# Designing a minibinder for Abl-interactor 2b

The target is Abl-interactor 2b, from a bony vertebrate, and the chain used here may be only part of the protein.

Target sequence: MAELQMLLEEEIPAGRGALLDSHANLERVAEYCESNYIQSPDKHRALEETKNYTTQSLASVAYLINTLANNVLQMLDIQAVPRAVLHPSTLLLFLRLTSETHFYSVNMSSVF

Its site is a long, mostly helical surface, where leucines, valines and isoleucines lie alongside charged residues. The binder has 75 residues and lays two helices along this surface.

Starting binder: NDDLPDEFLTPAQLIRKAINQAIDDTQGLIDPVEKFIARNEELDEGGNEQDAEIIALYENARDGLKQFKSDLEAI

Predicted structure:
Amino acid sequence: MAELQMLLEEEIPAGRGALLDSHANLERVAEYCESNYIQSPDKHRALEETKNYTTQSLASVAYLINTLANNVLQMLDIQAVPRAVLHPSTLLLFLRLTSETHFYSVNMSSVF
Amino acid sequence: NDDLPDEFLTPAQLIRKAINQAIDDTQGLIDPVEKFIARNEELDEGGNEQDAEIIALYENARDGLKQFKSDLEAI
């Protein structure tokens, strides 16, 4: 009961706030990268910046989705709902997203 | 899908509400990813092969997010 209350009142609302921020960030990155490319005198540099921002944004998405999945699994465990409902391929897709950004995730801690 | 304040909901109803919110939030991430793919397909037609790696990253994210949304909907 205390675990369910913490999930519903603290962890899920915090996760929703982070997902809203991530949605806005993905839109800002897309707008910035397009404008930066169009206006840049150095198109190669502009594309490198796009790759960097894209990787950072997708690593953030992967982290937030993993957090959301763990919160859902904890809720299902509290209510004794079978965990088989979250398909193993979903977990593999999370690993793919994290793997695709693995190099950048290691470097993000040195940048932030 | 009930708009009543949480204090009137059972634990099972609160968990269902939270899962429905997670479905909506996952869709909220899918939308900007798909916008990026569509826009970059236009730019890729402009002849920059370096965009293929960026597009592939977003396509993988789209596929993962859609699969996760589908799994949530099955609960």

All structures and binding effects here come from computation, and none is an experimental result. Each design is built from and compared with the incumbent, the best design so far.

## The binder's second helix

What happens with Gln67→Tyr and Asp71→Asn? Predicted binding is about level, so the start remains the incumbent. Tyr67 rests on target Leu93, which glutamine only grazes, while Asn71 gives up aspartate's contact with target Thr90. The two effects may offset each other.

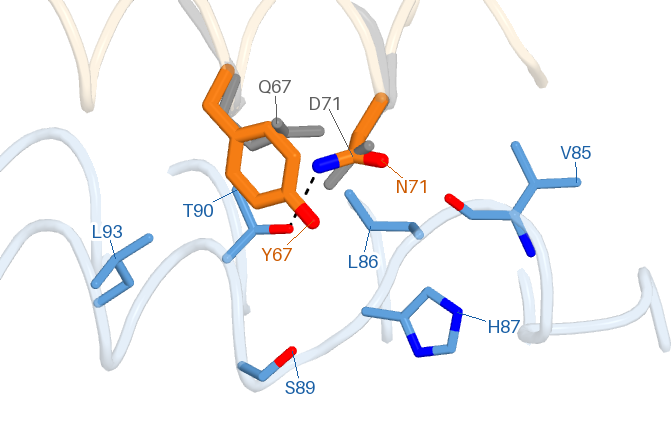
Gln67→Tyr and Asp71→Asn, with old side chains gray, new ones orange and target residues, including Thr90 and Leu93, blue. In every panel, a dashed line is a polar contact in that particular model; the text goes by what most predictions agree on, which may be fewer bonds.

How does Gln67→Ile fare with Phe68→Met? The pair gives a predicted loss. The incumbent's Phe68 sits among target Ile65, Leu68, Ala69 and Thr90, a space that flexible methionine may fill less well. The design cannot be placed reliably on the target, so this is only an inference.

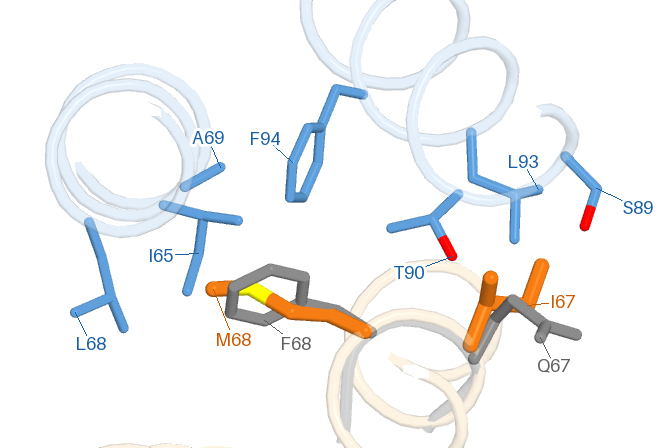
Phe68→Met and Gln67→Ile, overlaid on the earlier pose, near target Ile65, Ala69 and Leu93.

## The middle of the site and the binder's tail

What comes of Pro32→Leu in the first helix and Ile75→Val at the tail? A large predicted gain makes this design the incumbent. Leu32 keeps proline's contacts with target His23 and Leu26 and also reaches Glu27. Val75 stays on target Leu76 but trades Val85 and Leu86 for Ala84. Proline disrupts a helix's backbone hydrogen bonding, so replacing it plausibly helps, though neither mutation is tested alone.

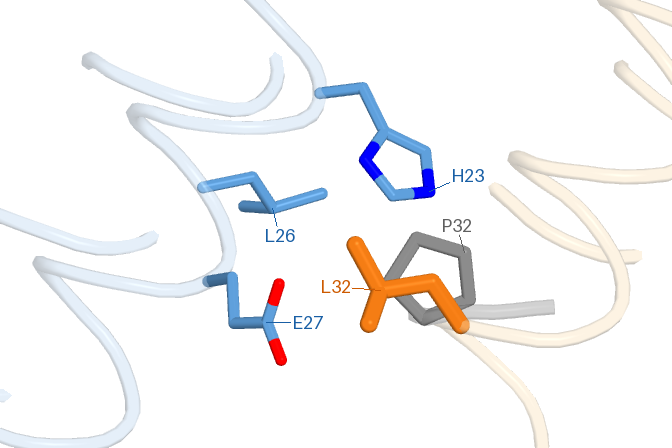
Pro32→Leu beside target His23, Leu26 and Glu27.

And Asp25→Leu with Leu65→Arg, one in each helix? The predicted loss is large. In the incumbent, Asp25 forms a salt bridge with target Arg16 and Leu65 lies against target Ile65. The mutated binder adopts a different pose, with both new residues on target Phe112. Removing a charge pair while putting a charge into a nonpolar patch probably disfavors the original arrangement.

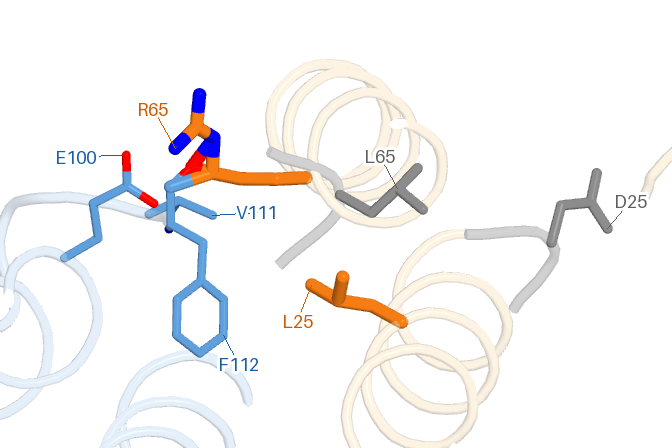
Leu65→Arg and Asp25→Leu near target Val111 and Phe112, with the old binder overlaid on the new pose.

What do Ala61→Leu and Gln67→His do in the second helix? They bring a large predicted loss, with no dependable pose. Beforehand, binder Ala61 meets target Leu58 and binder Gln67 meets target His87. Where a methyl group already reaches the target, leucine may be too bulky.

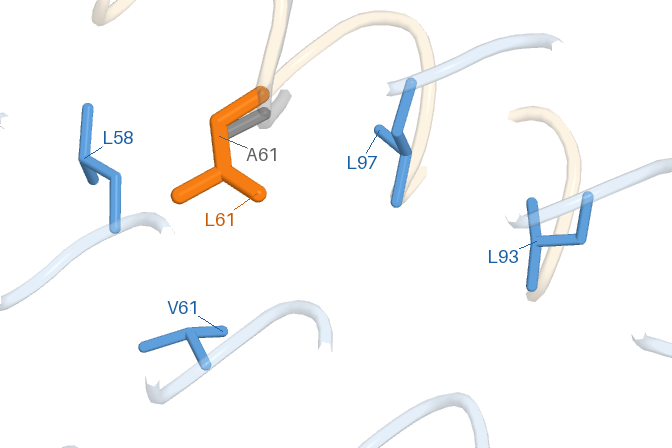
Ala61→Leu with target Leu58 and Val61.

Does Leu14→Met in the first helix, with Val75→Leu at the tail, matter? The prediction hardly moves, and the incumbent stays. Met14 touches target Leu8 as leucine does, and Leu75 keeps target Leu76 while exchanging Ala84 for Leu86. Both positions seem to accept similar nonpolar side chains.

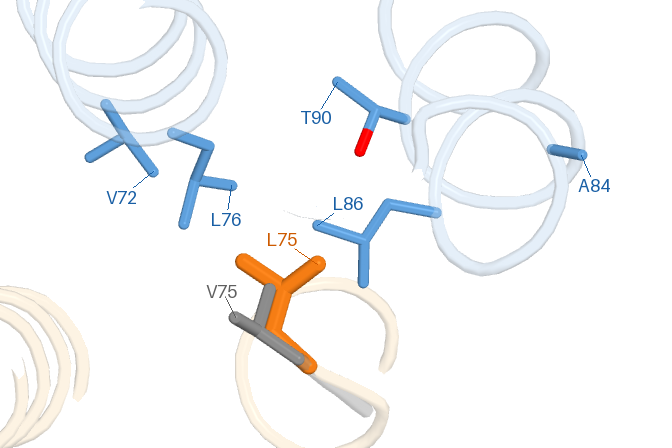
Val75→Leu near target Leu76, Ala84 and Leu86.

## Polar contacts and their nonpolar neighbors

How about Gln21→Asp in the first helix and Leu57→His in the second? This design shows a large predicted loss. The incumbent's Gln21 hydrogen-bonds to target Arg16, while its Leu57 only brushes the target around Thr54. Aspartate could in principle pair with arginine but may be too short here. With no trustworthy pose, the cause stays open.

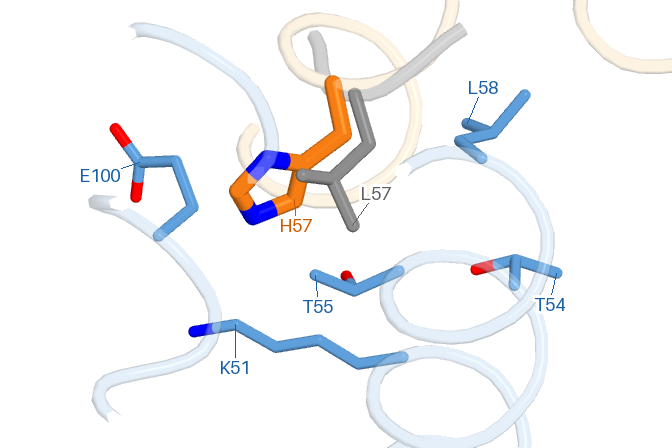
Leu57→His beside target Lys51, Thr54, Thr55 and Leu58.

What follows from Ile15→Leu and Gln21→Trp, both in the first helix? A large loss is predicted. Binder Ile15 fits against target Leu4, Met75 and Gln79, whereas leucine touches the target's Met75 and Leu76. Trp21 still leans on target Arg16 but lacks the hydrogen bond. Either the altered branching or the missing bond could be responsible.

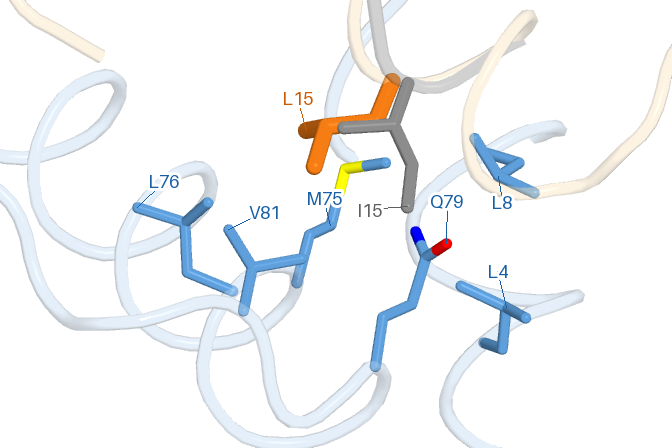
Ile15→Leu among target Leu4, Met75, Leu76 and Gln79.

Where do Ile54→Ser and Asp71→Tyr, in the second helix, leave the design? It takes a large predicted loss, and its placement becomes uncertain. Binder Ile54 normally nestles among target Leu47, Thr50 and Lys51, which small, polar serine is unlikely to match. Tyrosine may also disturb binder Asp71's contact with target Leu86 and its hydrogen bond to the backbone of target His87.

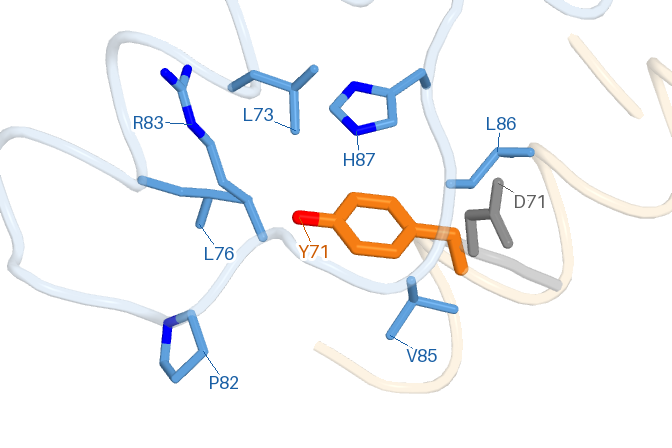
Asp71→Tyr near target Val85, Leu86 and His87.

What is the effect of Asp25→Asn and Lys35→Leu along the first helix? The result is a large predicted loss, without a reliable pose. In the incumbent these residues form salt bridges with target Arg16 and Glu27, respectively. Both replacements are uncharged, which suggests that at least one of those pairings matters.

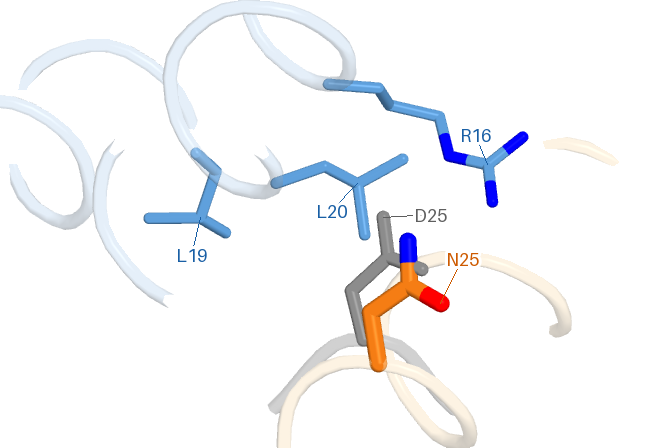
Asp25→Asn, overlaid on the earlier pose, with target Arg16, Leu19 and Leu20.

What if the same helix takes Leu14→Arg and Phe36→Ile? There is a predicted gain, and both mutations pass into the new incumbent. Arg14 retains the contact with target Leu8 and adds a salt bridge to target Glu9, as suits a long side chain with a charged tip. Ile36 covers target Leu26 and Ala30 just as phenylalanine does, and binder Tyr58 acquires a hydrogen bond to target Thr54. The new bridge is a plausible contributor, but its share is not isolated.

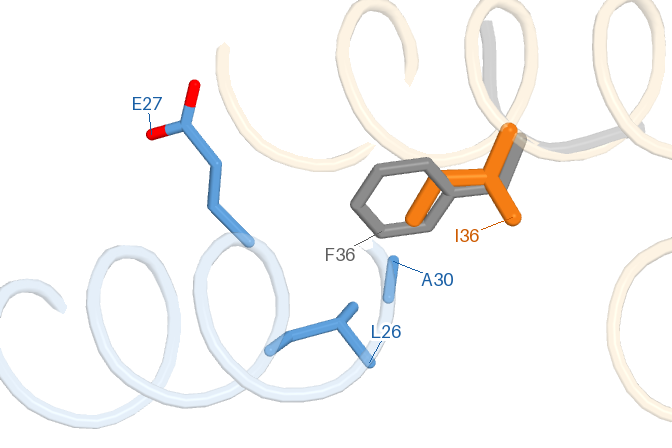
Phe36→Ile beside target Leu26, Glu27 and Ala30.

## Packing along both helices

How do Leu32→Arg and Ile54→Ser, one per helix, compare with this incumbent? They amount to a predicted loss. Arg32 forms a salt bridge with target Glu27 but leaves target Leu26. Ser54 touches target Thr54 in place of Leu47, Thr50 and Lys51. An added charge pair apparently does not repay the lost nonpolar packing.

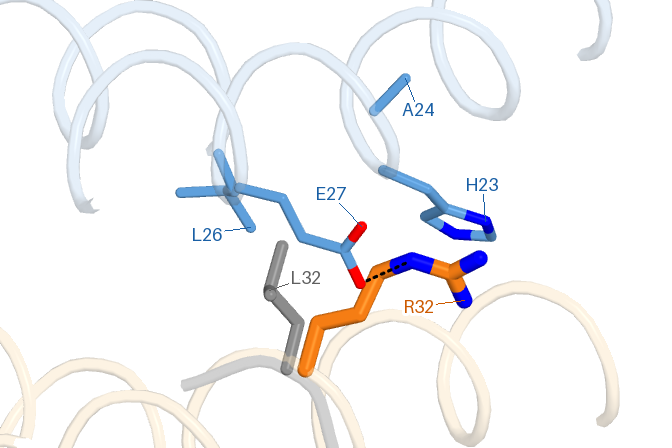
Leu32→Arg with target His23, Leu26 and Glu27.

What about Ile15→His and Leu29→Ser in the first helix? The prediction is a large loss. His15 keeps target Met75 and meets Leu76, but lets go of Leu4 and Gln79. Ser29 hydrogen-bonds to target His23 but lacks leucine's reach to target Leu19 and Val61. Polar side chains appear poorly suited to one or both of these largely nonpolar spots.

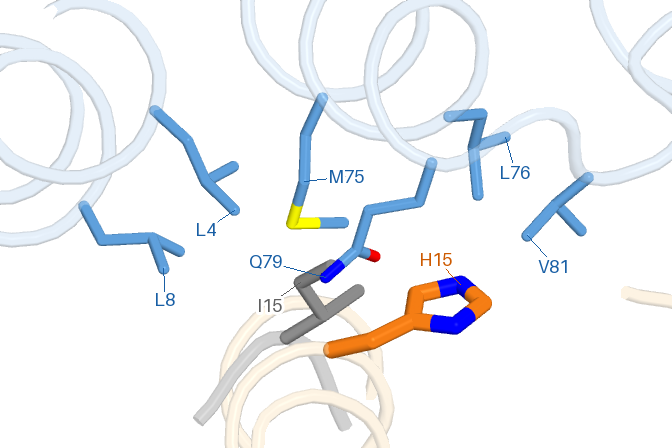
Ile15→His among target Leu4, Met75, Leu76 and Gln79.

How does the design respond to Leu43→Ala and Leu72→Asn, late in each helix? It suffers a large predicted loss. Ala43 cannot maintain leucine's contact with target Glu34, and Asn72 leaves target Val72 and only skims Leu86. Binder Gln50 also loses its hydrogen bonds to target Glu48 and the backbone of target His44, so both ends of the interface may loosen.

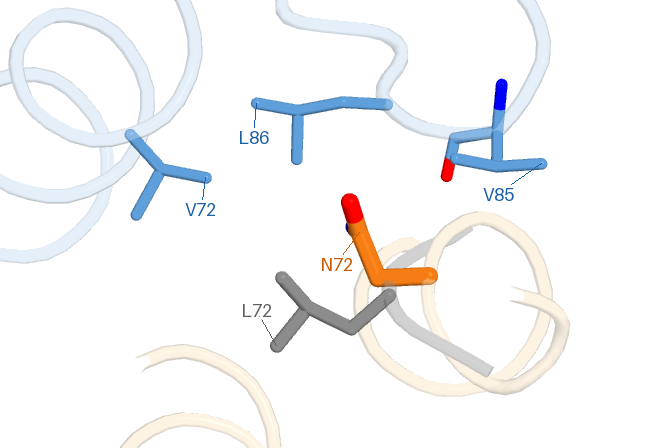
Leu72→Asn near target Val72, Val85 and Leu86.

What results from Ala22→Ile in the first helix and Asp51→Ile in the second? The pair earns a predicted gain, and this design becomes the incumbent. Ile22 keeps alanine's contact with target Leu68 and extends to Arg16, although binder Phe68 no longer touches that leucine. Ile51 meets target Leu47 as aspartate does, but with a nonpolar side chain. Fuller packing, better matched chemistry or both may explain the result.

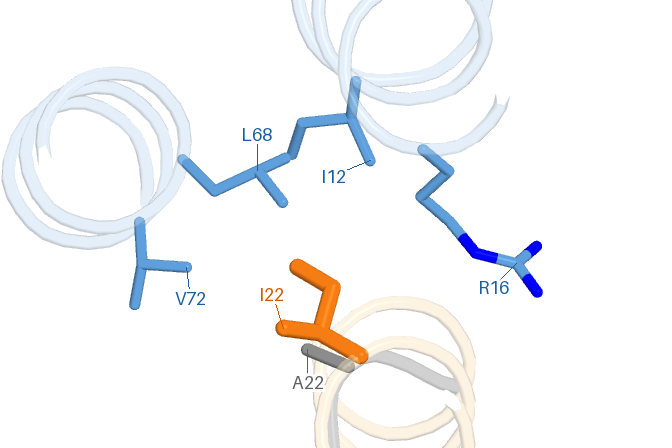
Ala22→Ile among target Ile12, Arg16, Leu68 and Val72.

Do Ile51→Leu and Phe68→Leu, in the second helix, make a difference? Predicted binding is essentially unchanged, and neither mutation is kept. Leu51 still meets target Leu47. Binder Leu68 holds target Ile65 but not Ala69, and binder Leu65 slips off target Ile65. An aromatic ring therefore seems dispensable at binder position 68, at least in this design.

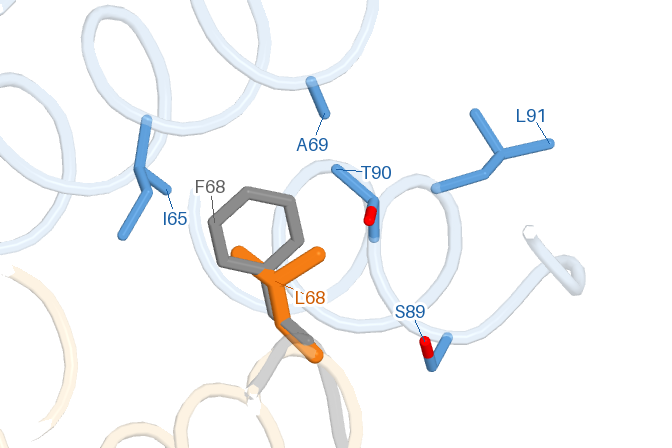
Phe68→Leu beside target Ile65, Ala69 and Thr90.

## The whole interface

The best design carries Leu14→Arg, Ala22→Ile, Pro32→Leu, Phe36→Ile, Asp51→Ile and Ile75→Val. It shows a large predicted gain over the start, and its interface is modelled with confidence.

Final binder: NDDLPDEFLTPAQRIRKAINQIIDDTQGLIDLVEKIIARNEELDEGGNEQIAEIIALYENARDGLKQFKSDLEAV

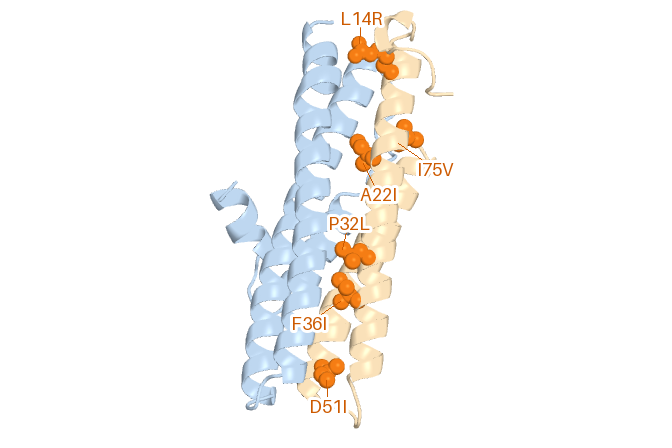
The final complex, with the target pale blue, the binder pale orange and side chains that differ from the start as orange spheres.

What does this target want from a binder? The predictions favor a long nonpolar face, formed by Ile15, Ile22, Leu29, Leu32, Ile36 and Leu43 on the binder's first helix and Ile51, Ile54, Leu65, Phe68 and Leu72 on its second. Leucine also serves at binder positions 51, 68 and 75, while position 61 seems best kept small.

Around that face, they favor complementary charges: binder Arg14, Asp25 and Lys35 pair with target Glu9, Arg16 and Glu27, and binder Gln21 hydrogen-bonds to the same Arg16. Binder Arg39 and Glu53 also bridge to target Glu34 and Lys51, though neither is varied.

The predictions disfavor proline at binder position 32, polar or charged replacements in the nonpolar face, and removal of the polar contacts with target Arg16. Because every design changes two residues, these preferences for single positions remain inferences.